The starting design is an 87-residue minibinder that rests its second and third helices against the strands and loops of its target, a bacterial cytoplasmic protein. All structures and binding outcomes here are computed, not measured.

Target sequence: MPVGLLTLELHIPDAQSLKDKRQVLRSLKDRLRRDFNVAVAELEHHDTWQRSVVGVVTISNEEKHVNEVLQKVLGEADRILGSFLINQAVEII

Starting design: MSRESRDNLREYLRLLAEVKRHARENAGTYDGSLFGALADHFEMFLDQGLAEARRRGESGEAAYRNARDVAEHVLEIVRERLRRAAQ

Folding the sequences together gives this model.
């Protein structure tokens, strides 16, 4: 039963407060949870409000399906975040 | 509900509680946040399996078995990561 983890590293250079970062993260998390069979959480809380790491997890009985879901999630996250998305990785854990 | 399904549900709930305990004990760390996300996702897994079985006119027995199996696997991941962090 493979478990997939997609990590998304965000940089939001115009954020002026923790509230600004939280707004971006809430919107992203709500959209991903709504549109995909995934759980979403912030994995790293940087001291600056401009940086974050978001984790997306999914479980399936097929590794191929896990990868397909996470690639679709990545495509949507890229569309939402644009230049805010500075790094990403998919792994089977 | 069959006896087997009740046993699988009981074990699933126990395993879920254990993963949630690890998430709380490691709150504020990368792994603690990951454990929380894993717990959130596999809570959804049972509900989705039962809904799918209902749509197909099938019993929920496989959904309970699969949920227990997933919970066991997730707890193994949690324990392995904690073991590695302790080294």
């Amino acid at each position: 039963m493979p478990v997939g983890l997609l990590t998304l590293e965000l940089h939001i250079p115009d954020a002026q407060s923790l509230k600004d970062k939280r707004q971006v993260l809430r919107s992203l998390k709500d959209r991903l949870r709504r549109d995909f069979n995934v759980a979403v959480a912030e994995l790293e809380h940087h001291d600056t409000w401009q940086r974050s790491v978001v984790g997306v997890v999914t479980i399936s009985n097929e590794e191929k399906h896990v990868n397909e879901v996470l690639q679709k999630v990545l495509g949507e996250a890229d569309r939402i975040l644009g230049s805010f998305l500075i790094n990403q990785a998919v792994e089977i854990i | 509900m069959s006896r087997e399904s009740r046993d699988n549900l009981r074990e699933y709930l126990r395993l879920l509680a254990e993963v949630k305990r690890h998430a709380r004990e490691n709150a504020g760390t990368y792994d603690g946040s990951l454990f929380g996300a894993l717990a959130d996702h596999f809570e959804m897994f049972l509900d989705q399996g039962l809904a799918e079985a209902r749509r197909r006119g099938e019993s929920g027995e496989a959904a309970y078995r699969n949920a227990r199996d997933v919970a066991e696997h997730v707890l193994e991941i949690v324990r392995e990561r904690l073991r590695r962090a302790a080294q």

On binder helix 2, Y30 and S33 meet target L43, L34 and L38 cover target L5 and V57, and H41 and Q48 hydrogen-bond to the target. On helix 3, V70, H73 and I77 lie against a patch formed by target M1, V3, I59 and I93.

Problem: Does L34F do anything to predicted binding?

Solution: Yes, it weakens it. Leucine touches target L5, and phenylalanine also reaches V57 and I93. However, binder L38 loses target V57 and binder H41 loses target A39. The ring may unsettle its neighbours, despite a new salt bridge from binder R81 to target E91.

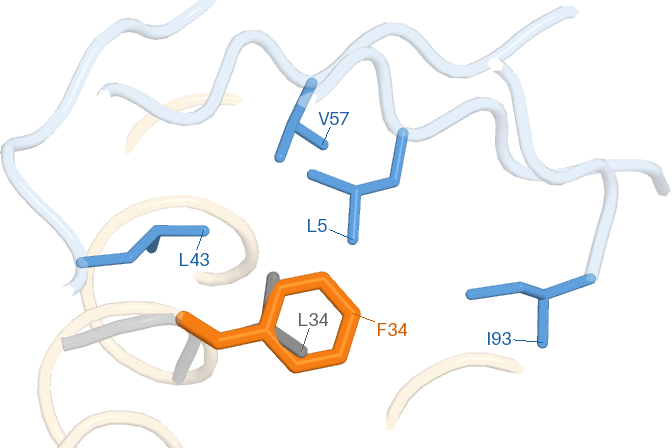
L34F with target L5, L43, V57 and I93, showing the old side chain in gray, the new in orange and target residues in blue. Each close-up shows one of several predicted models, with close polar atoms joined by dashes; the description keeps to bonds found in a majority of the models.

Problem: Would H73F make the starting binder better?

Solution: Probably not; it looks far worse. Histidine lies against target M1 and hydrogen-bonds to its backbone. Phenylalanine cannot form that bond, but this candidate has no reliably modelled placement, so the cause is uncertain.

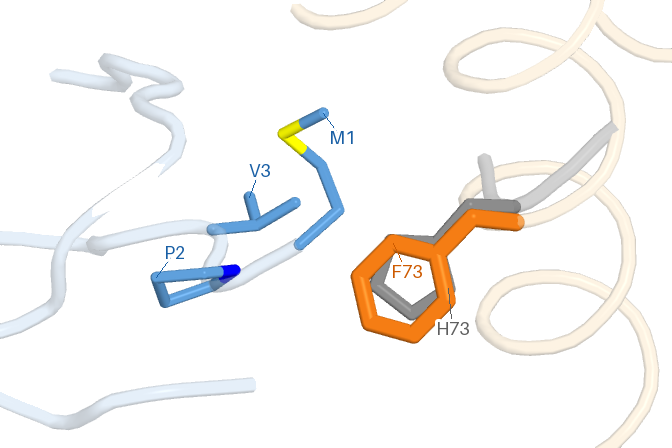
H73F beside target M1, P2 and V3.

Problem: If I introduce F42L, does predicted binding go down?

Solution: No, it rises sharply, and F42L is carried forward. On helix 2, phenylalanine only grazes target I59, and leucine makes no consistent contact. Binder H41 switches its backbone hydrogen bond from target I59 to N37 and gains target V57, so the smaller residue may let the helix settle better.

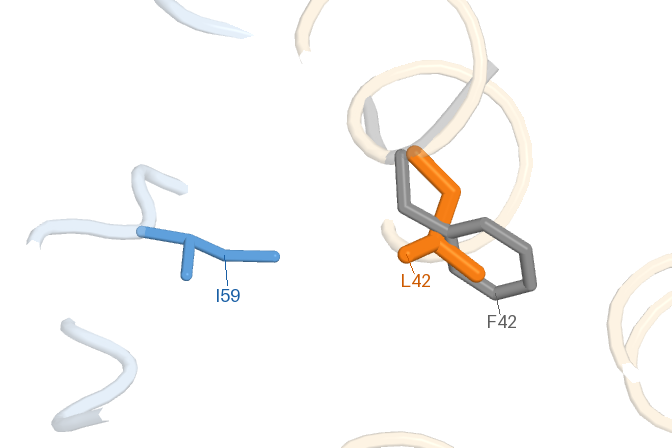
F42L near target I59.

Problem: With L42 in place, what consequence does H73F have?

Solution: Predicted binding becomes weaker. Phenylalanine touches target M1 and V3 but gives up the hydrogen bond to M1, which the extra nonpolar contact apparently cannot replace. Binder H41 also returns to its earlier backbone partner, target I59.

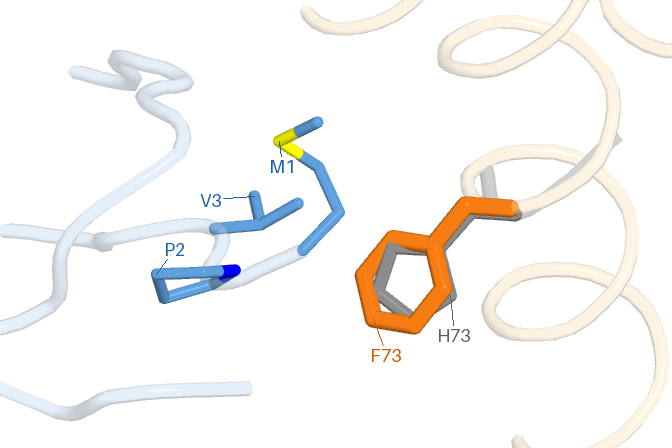
H73F with target M1, P2 and V3.

Problem: Would L34F likely compromise the hold of the F42L design?

Solution: Yes, the hold probably loosens. Phenylalanine again extends from target L5 to V57 and I93, this time with nothing lost elsewhere. The contacts do not explain the decline.

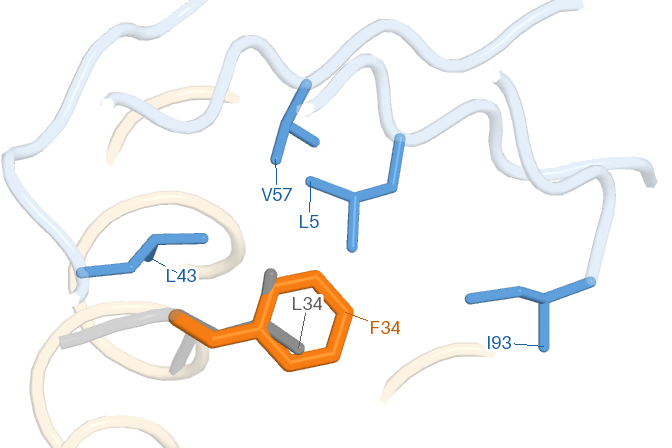
L34F among target L5, L43, V57 and I93.

Problem: Does the V70A candidate lose predicted affinity?

Solution: No, it is predicted to gain affinity and becomes the best design so far. Valine on helix 3 presses against target M1 and I59, whereas alanine just brushes them. Binder L42 now reaches target I59, suggesting that less bulk allows a closer fit.

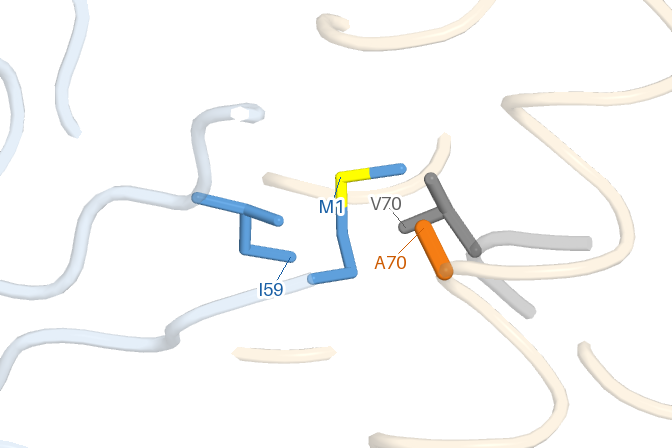
V70A beside target M1 and I59.

Problem: Does S33W affect modelled binding at all?

Solution: Yes, it weakens it greatly. Serine hydrogen-bonds to the backbone of target E42 and touches L43. Tryptophan may be too bulky here, though the complex is too uncertain to show its contacts.

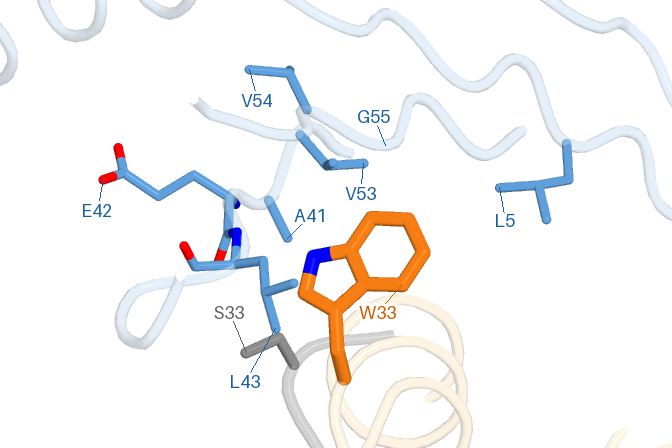
S33W with nearby target residues, including A41, E42 and L43.

Problem: Would A70Q improve the binder?

Solution: Probably not; it looks much worse. Glutamine makes fuller contact with target M1 and I59 than alanine, but binder L42 loses target I59. A long polar side chain seems ill suited to this tight, nonpolar spot.

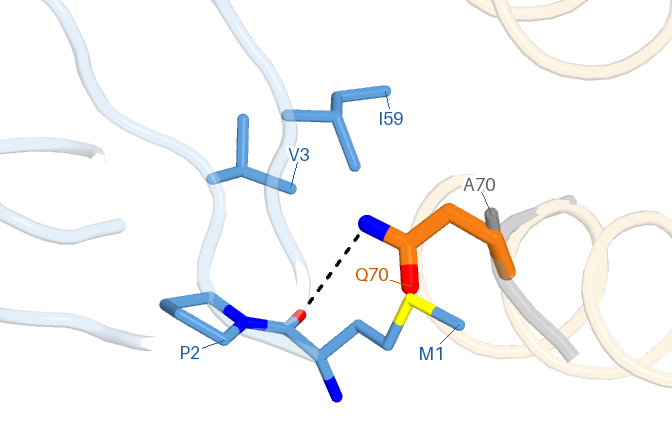
A70Q beside target M1, P2, V3 and I59.

Problem: If I introduce Y30R, does predicted binding fall?

Solution: Yes, it drops. Tyrosine lies against target L43 and E44, while arginine keeps only L43 and forms no salt bridge with E44. An aromatic ring may suit this loop better than a flexible, charged chain.

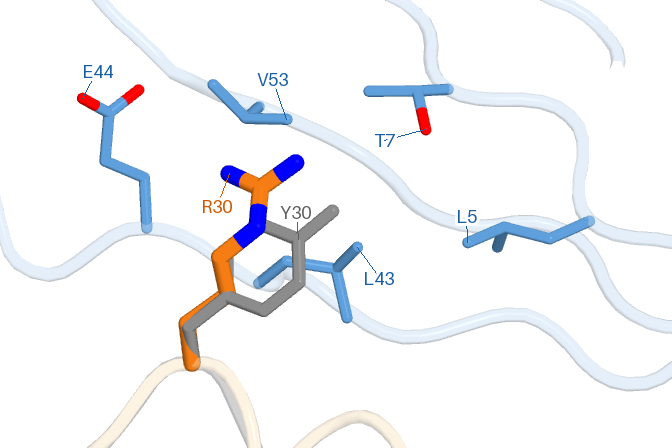
Y30R near target L5, T7, L43, E44 and V53.

Problem: What consequence does A37M have for binding?

Solution: Binding is predicted to weaken. Alanine on helix 2 skims target A39, A41 and V57, whereas methionine packs against these and V40, L43 and G55. Binder H41 shifts its backbone hydrogen bond from target N37 to I59, hinting that the added bulk disturbs the helix's seating.

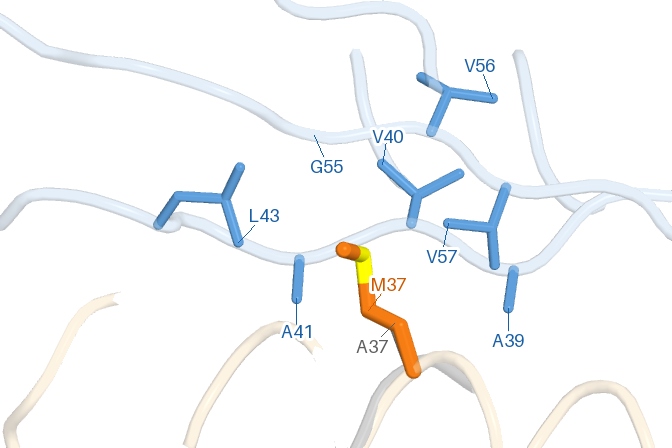
A37M among target residues including A39, A41, L43 and V57.

Problem: Would S33R likely compromise the binder's hold?

Solution: Yes, a weaker hold is expected. Arginine keeps serine's contact with target L43 but hydrogen-bonds to the backbone of L43 instead of E42. That exchange alone does not clearly explain the loss.

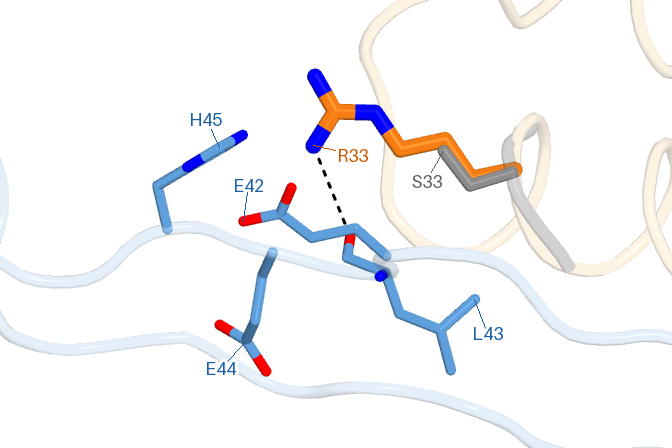
S33R beside target E42, L43, E44 and H45.

Problem: Does the H41A candidate lose predicted affinity?

Solution: No, predicted affinity rises, and H41A joins F42L and V70A in the best design so far. Histidine hydrogen-bonds to target T58 and the N37 backbone within a broad patch, while alanine touches only V57 and I59. Binder L38 loses target V57, but binder M44, F45 and A70 gain contact with target A39, S60 and M1, respectively. Removing a bulky polar group plausibly lets these nonpolar neighbours close in.

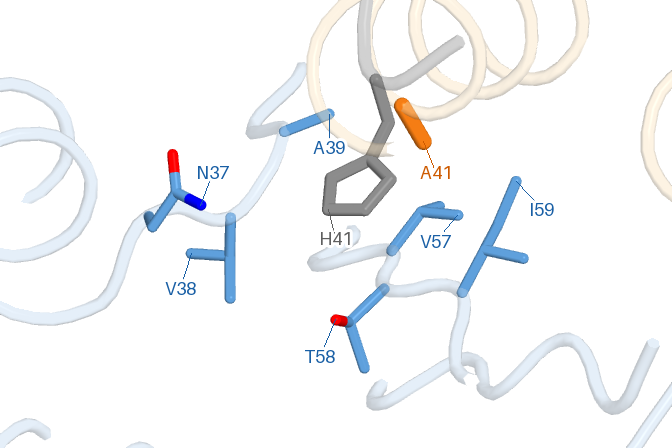
H41A with target N37, V38, A39, V57, T58 and I59.

Problem: Does S33K do anything to predicted binding?

Solution: Not really; it is neutral and is not kept. Lysine stays against target L43 but loses serine's hydrogen bond to target E42, suggesting that this bond is dispensable in the present design.

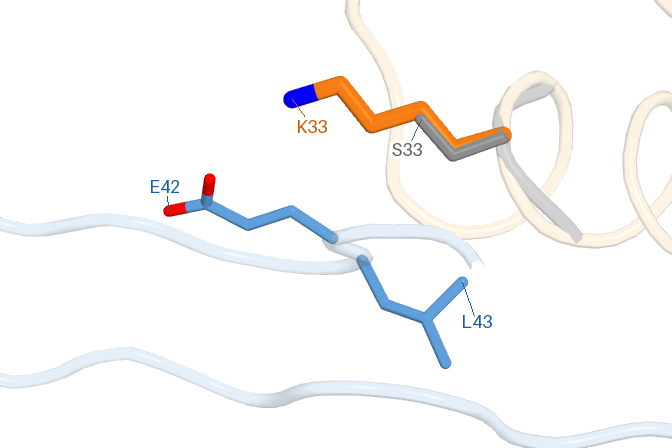
S33K beside target E42 and L43.

Problem: Would Y30W make the binder better?

Solution: Probably not; it looks unchanged, so tyrosine stays. Tyrosine now touches only target L43, and tryptophan adds E44 and V53. Either ring appears sufficient, with no evident reward for the larger one.

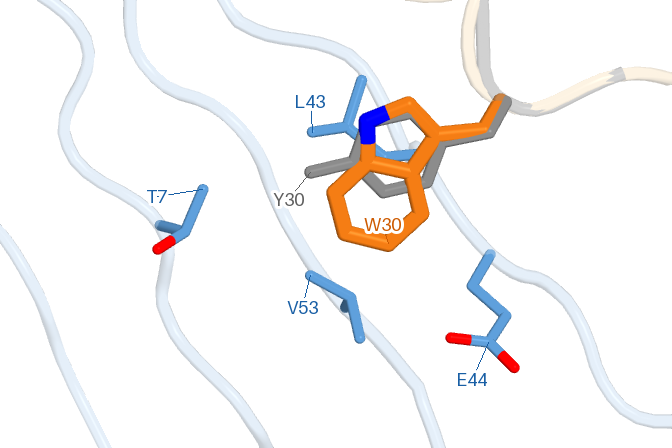
Y30W near target T7, L43, E44 and V53.

Problem: If I introduce S33A, does predicted binding go down?

Solution: No, it holds steady, and serine is retained. Alanine keeps the contact with target L43 without bonding to E42, and binder Q48 loses its hydrogen bond to target N37. Neither bond seems essential here.

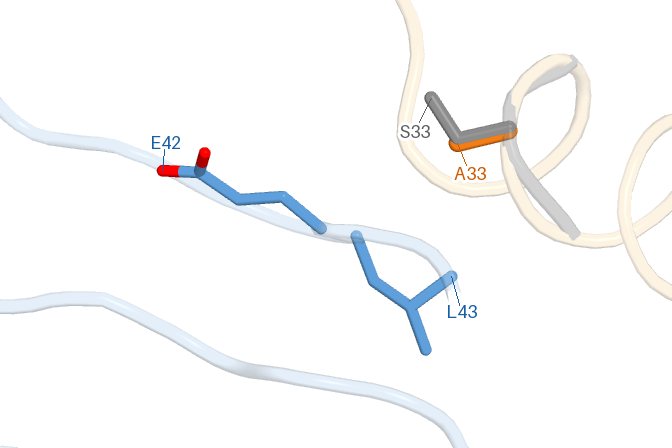
S33A beside target E42 and L43.

Problem: What effect does F45L have on binding?

Solution: Essentially none is predicted, and phenylalanine stays. Leucine at this helix 2 position keeps target M1 and I59 but loses S60. Binder A41 also loses target V57, and binder H73 its hydrogen bond to target M1. Nonpolar cover of M1 and I59 may be what matters at position 45.

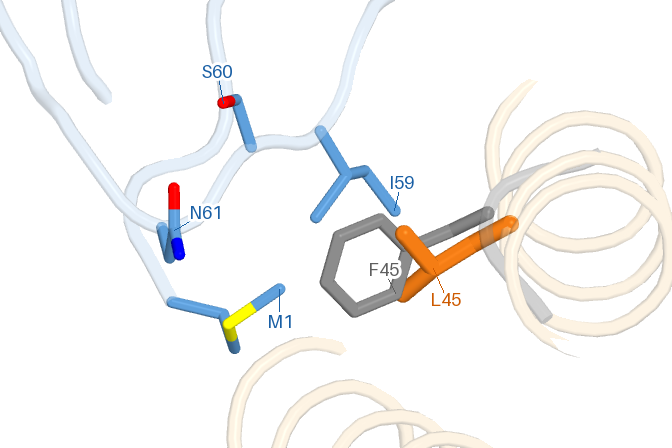
F45L with target M1, I59, S60 and N61.

Problem: Does the Y30D candidate lose predicted affinity?

Solution: Yes, computed affinity falls. Aspartate gives up tyrosine's contact with target L43 and sits against target E44, where the like charges probably repel.

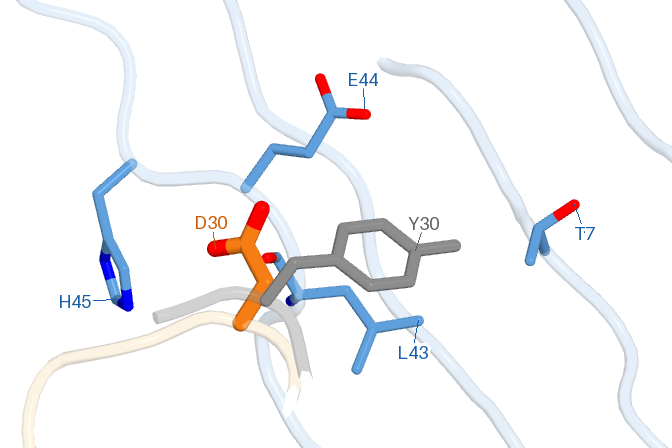
Y30D near target T7, L43, E44 and H45.

The best design overall carries the mutations F42L, V70A and H41A. It is predicted to bind far better than the start, with a confidently modelled interface.

Final design: MSRESRDNLREYLRLLAEVKRHARENAGTYDGSLFGALADALEMFLDQGLAEARRRGESGEAAYRNARDAAEHVLEIVRERLRRAAQ

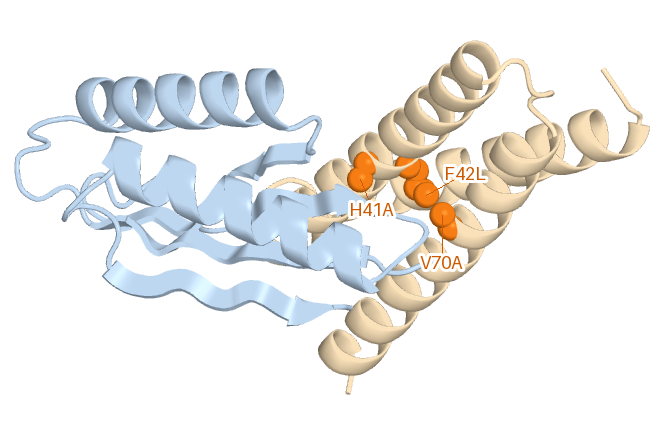
The final complex, with the target pale blue, the binder pale orange and the H41A, F42L and V70A side chains as orange spheres.

The predictions favor a close-fitting nonpolar face over target M1, V57 and I59. On the binder, that means alanine at 41 and 70, leucine at 42, and phenylalanine or leucine at 45, with M44 and I77 covering neighbouring patches. They also favor leucine over phenylalanine at 34, alanine over methionine at 37, histidine over phenylalanine at 73, and an aromatic ring at 30 against target L43.

Binder position 33 accepts serine, alanine or lysine in the final design, while tryptophan and arginine, tried only before H41A, fare worse. The predictions discourage charge at binder position 30, glutamine at 70, and bulk added merely to touch more of the target: every mutation carried forward makes a side chain smaller.